# Recognition of Candida albicans uL24 by an antibody Fv

Target, large ribosomal subunit protein uL24 from Candida albicans: MAKISQDVSSSRSKARKAYFTASSVERRVLLSAPLSKELRQQYNVKSLPIRQNDEVLVVRGSKKGSEGKVNSVYRLKFAIQVDKLQKEKSNGASVPINIHPSKVVITKLHLDKDRKALIQRKGGKAE

Starting Fv, with heavy (HC) and light (LC) chains each numbered sequentially: VH: QVQLVQSGAEVKKPGASVKVSCKAFGYTFTNYQIHWVRQAPGQGLEWVGWIHPKYDVANYAQKFQGRVTMTRDTSISTAYMELSRLRSDDTAVYYCARYDKDDVSLDIWGQGTMVTVSS VL: DIQMTQSPSSVSASVGDRVTIACRASESILKYLNWYQQRPGKAPQLLIYAASTLQSGVPSRFSGSGSGTDFTLTINSLQPEDFATYYCQQGYNMPLTFGGGTKLEIK

All structures and binding effects described here were computed, and none has been tested experimentally.

## The HC CDR2 face and neighboring loops

The first mutant combined HC W50Q/Y55S with LC L30K, and the predicted consequence was weaker binding than in the starting design. HC Trp50 had covered target Leu57 and Gly65, whereas glutamine kept only Gly65, adding a hydrogen bond to its backbone. HC Tyr55 had rested against target Ser36 and Thr107, but serine merely grazed the surface. LC Lys30 exchanged leucine's packing against target Gln86 and Glu88 for a hydrogen bond to Gln86. Lost packing plausibly outweighed the new contacts, although no substitution was isolated. The starting Fv remained the working design.

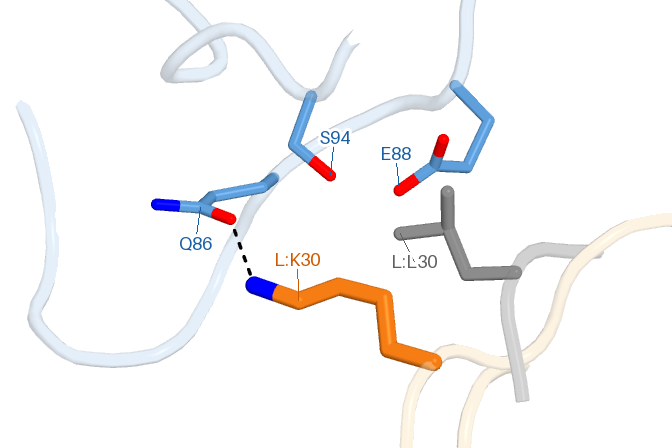
LC L30K near target Gln86, Glu88 and Ser94, with the old side chain gray, the new one orange and target residues blue. Here and below, any dashes link polar atoms that lie close in one sampled model; the text goes by what most predictions agree on, which may be fewer bonds.

HC K54Y registered a fall in predicted affinity. Tyrosine lay against target Glu38, which lysine had scarcely reached, and HC Asp102 gained a salt bridge to target Lys84. However, HC Asn59 lost its hold on target Lys64. Removing a positive charge near Glu38 may also have been costly.

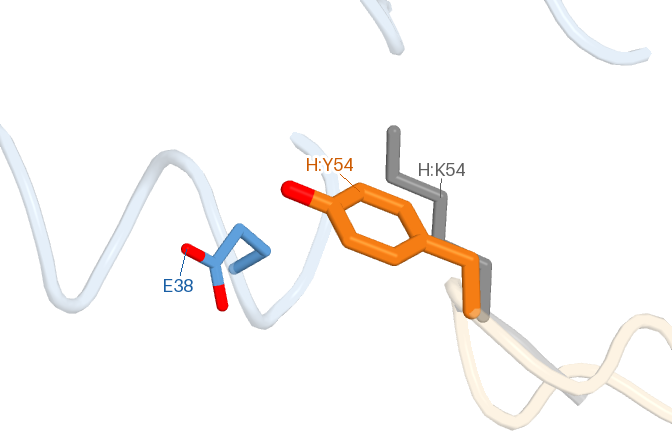
HC K54Y beside target Glu38.

Once HC N59L was made, the modeled interaction was undermined. Asparagine had formed hydrogen bonds to target Lys64 and the backbone of target Val59. Leucine touched both residues, but its similarly sized side chain could form neither bond, suggesting that this site rewarded polarity.

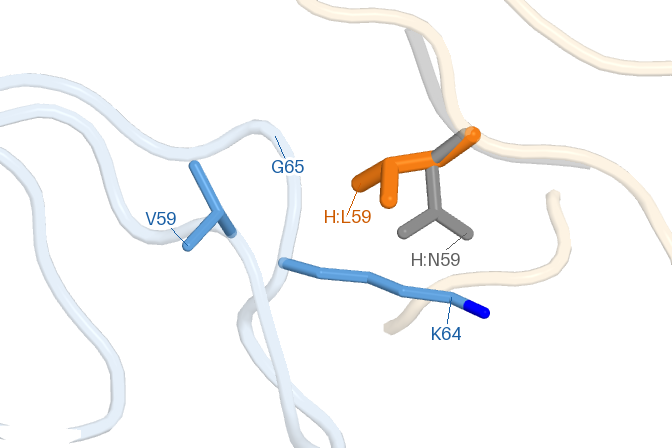
HC N59L among target Val59, Lys64 and Gly65.

The model suggested that HC D103Y, in CDR3, left recognition about the same. Neither side chain made steady contact with the target. Elsewhere, the hydrogen bond from HC Asn59 to target Lys64 disappeared, perhaps offset as HC Gln33 settled against target Gly65 and HC Asp102 paired with target Lys84. The working design was still the starting Fv.

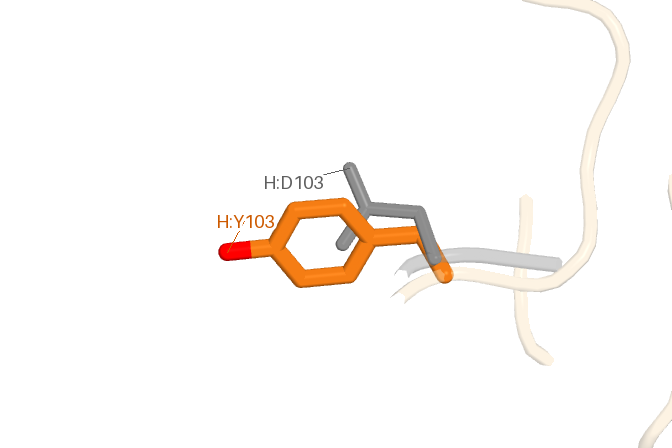
HC D103Y, with no target residue near enough to be drawn.

## Contacts across both chains

The affinity of the mutant carrying HC W50H and LC S28H/Y92Q was estimated to be lower than that of the working design. The smaller ring of HC His50 no longer reached target Leu57. LC Gln92 kept tyrosine's hydrogen bond to the target Gln86 backbone but lost both the packing and the hydrogen bond with target Lys63. LC His28 stayed on target Glu88 and added a hydrogen bond to target Ser94, apparently too little compensation. As in the first mutant, the decline accompanied the removal of two large aromatic side chains.

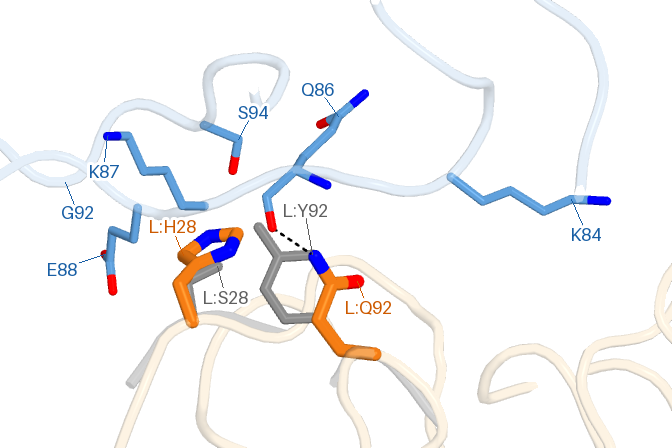
LC Y92Q and S28H near target Lys84, Gln86, Lys87, Glu88, Gly92 and Ser94, with the old binder superimposed on the new pose.

Given HC Q33Y/H52K and LC N93R, the Fv was expected to bind far worse. HC Gln33 and His52 had both formed hydrogen bonds to target Glu67, and LC Asn93 to target Lys63. The mutant could not be placed reliably, so its contacts were unknown. Larger side chains may have disrupted this polar network, and arginine may have been repelled by Lys63.

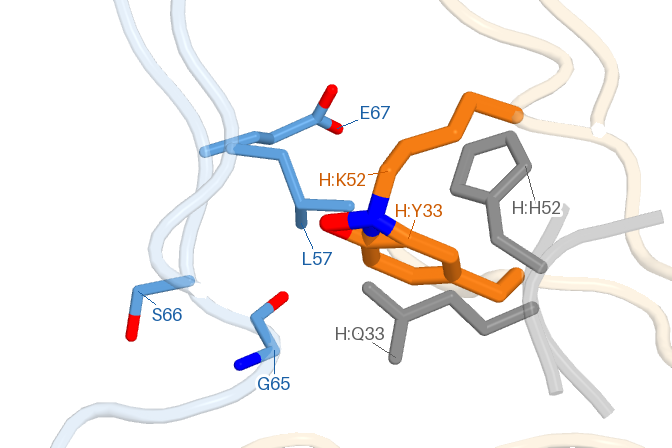
HC Q33Y/H52K with target Leu57, Gly65, Ser66 and Glu67.

For HC N59W with LC Y92D, the computed consequence was greatly weakened binding. No dependable bound arrangement emerged. Tryptophan may have been too bulky for asparagine's place beside target Val59 and Lys64, while aspartate lacked the ring that had lain against target Lys63.

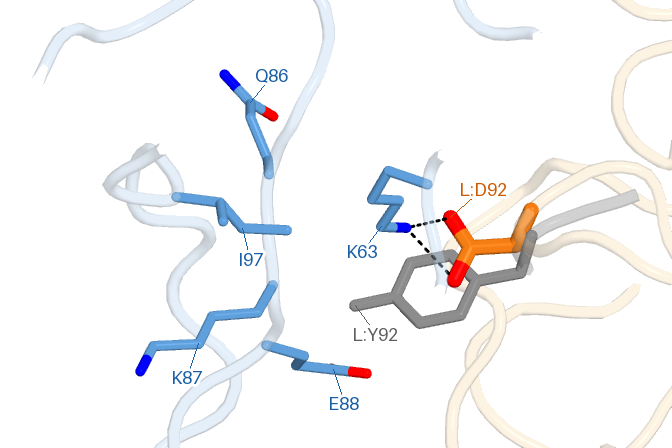
LC Y92D with target Lys63, Gln86, Lys87, Glu88 and Ile97.

HC H52N/V57F with LC L30D showed a steep drop in predicted affinity, and the binding geometry was again uncertain. Aspartate would have put negative charge where LC Leu30 had met target Glu88. Phenylalanine may have crowded the site of HC Val57 on target Leu57 and Val59, and the bond from HC His52 to target Glu67 was also at risk. None of these combined mutants was carried forward.

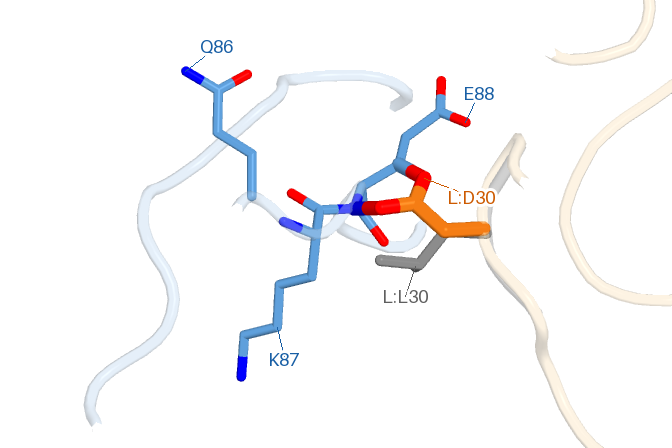
LC L30D near target Gln86, Lys87 and Glu88, with the old binder overlaid on the new pose.

## Target Glu38 and the nonpolar strand surface

Once HC K54R/V104P and LC T53N were introduced, the modeled interaction was strengthened. Where lysine had only brushed target Glu38, the longer arginine lay against it and formed a salt bridge. The other two positions made no steady target contact before or after. Arginine was thus the likeliest contributor, though an effect of proline on loop shape could not be excluded. All three substitutions entered the working design.

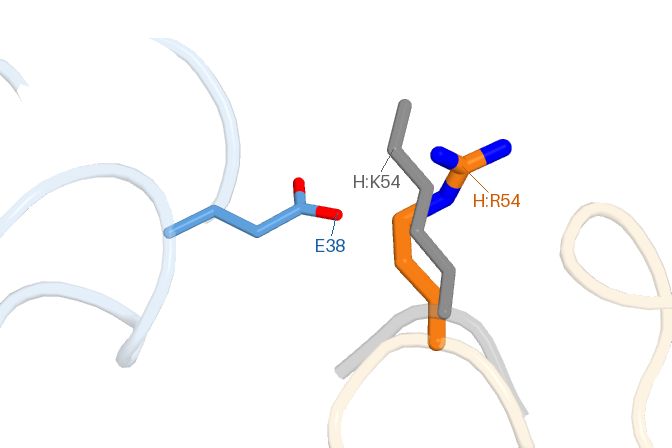
HC K54R beside target Glu38.

Modeling suggested that HC A58P hindered recognition, and it was not kept. Neither alanine nor proline engaged the target steadily, but neighboring HC Val57 lost contact with target Val59. Proline's constrained backbone may have displaced that neighbor.

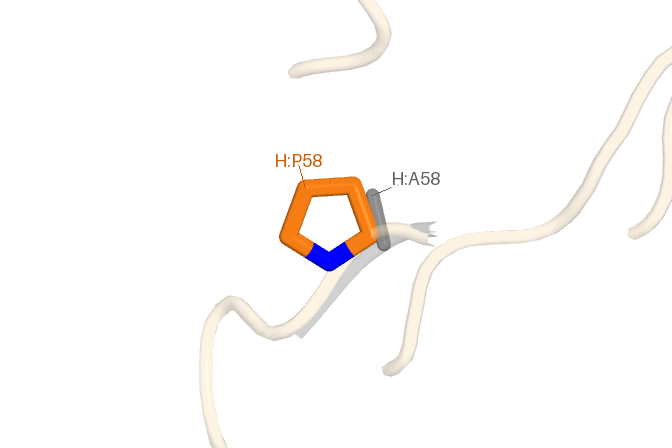
HC A58P, with no target residue within drawing distance.

The HC V57I mutant's affinity was estimated to exceed that of the working design. Isoleucine preserved valine's contacts with target Leu57 and Val59 and also reached target Val105. One extra carbon apparently filled this hydrophobic patch more completely, and the substitution was retained.

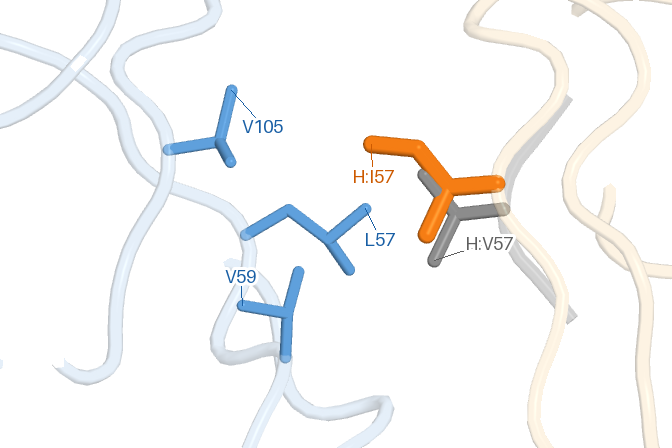
HC V57I against target Leu57, Val59 and Val105.

## The target Lys64 loop and its surroundings

With HC N59D and LC M94E, the Fv was expected to bind better. Both original residues had touched target Lys64, and both replacements kept that packing while forming salt bridges to it. LC Glu94 also preserved the backbone hydrogen bond with target Ser62. Charge pairing seemingly outweighed the loss of the bond between HC His52 and target Glu67, although the two substitutions were never separated. Both joined the working design.

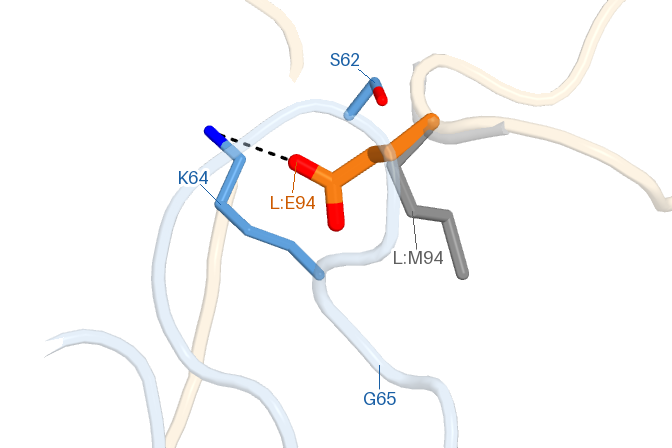
LC M94E with target Ser62, Lys64 and Gly65.

The predicted consequence of HC R54K/P104I was weakened binding, and the pair was dropped. Returning to lysine removed the salt bridge to target Glu38, and HC Ile57 lost contact with target Leu57. New packing of HC Ile104 on target Lys84 and a restored bond from HC His52 to target Glu67 evidently did not compensate. This supported a role for arginine, but positions 54 and 104 had again changed together.

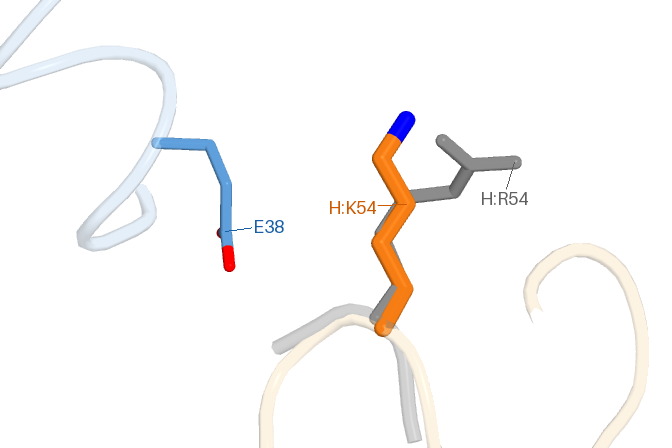
HC R54K beside target Glu38.

HC Y55S/Y99E registered a large fall in computed affinity and was not adopted. Serine removed the ring that had covered target Ser36 and Thr107. HC Tyr99 had only skimmed target Gly65, but may have supported the surrounding loops. Without a trustworthy model of the complex, the cause remained unresolved.

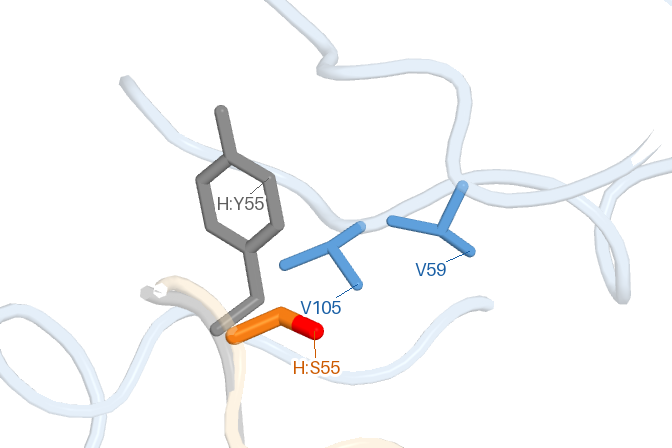
HC Y55S with target Val59 and Val105, the old binder superimposed on the new pose.

## The assembled interface

The best design carried HC K54R/V57I/N59D/V104P and LC T53N/M94E. Its interface was modeled with confidence, and it was predicted to bind far better than the starting Fv.

Final sequence: VH: QVQLVQSGAEVKKPGASVKVSCKAFGYTFTNYQIHWVRQAPGQGLEWVGWIHPRYDIADYAQKFQGRVTMTRDTSISTAYMELSRLRSDDTAVYYCARYDKDDPSLDIWGQGTMVTVSS VL: DIQMTQSPSSVSASVGDRVTIACRASESILKYLNWYQQRPGKAPQLLIYAASNLQSGVPSRFSGSGSGTDFTLTINSLQPEDFATYYCQQGYNEPLTFGGGTKLEIK

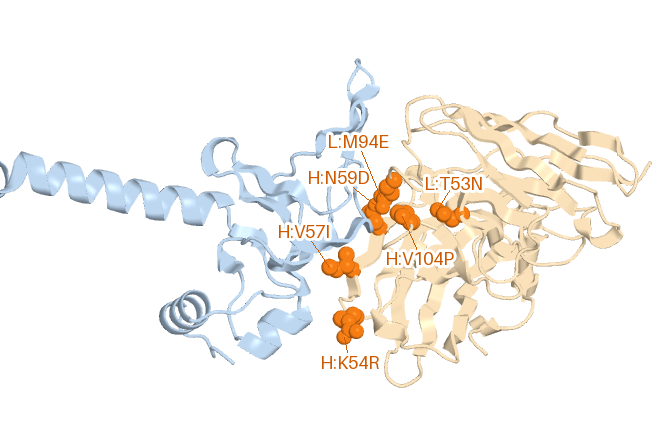
The whole final complex, with the target pale blue, the binder pale orange and side chains that differ from the start as orange spheres.

The predictions favored complementary charges around a closely fitted nonpolar patch: acidic residues at HC 59 and LC 94 for target Lys64, arginine at HC 54 for target Glu38, and isoleucine at HC 57 for target Leu57 and Val59. Only the isoleucine's benefit was isolated.

They also favored keeping the aromatic HC Trp50, HC Tyr55 and LC Tyr92, the aliphatic LC Leu30, and the polar HC Gln33, HC His52 and LC Asn93, although this evidence came from combined mutants. The changes to avoid appeared to be hydrophobic residues at HC 59, tyrosine at HC 54, proline at HC 58, smaller replacements for the contacting rings, and like charges facing target Lys63 or Glu88.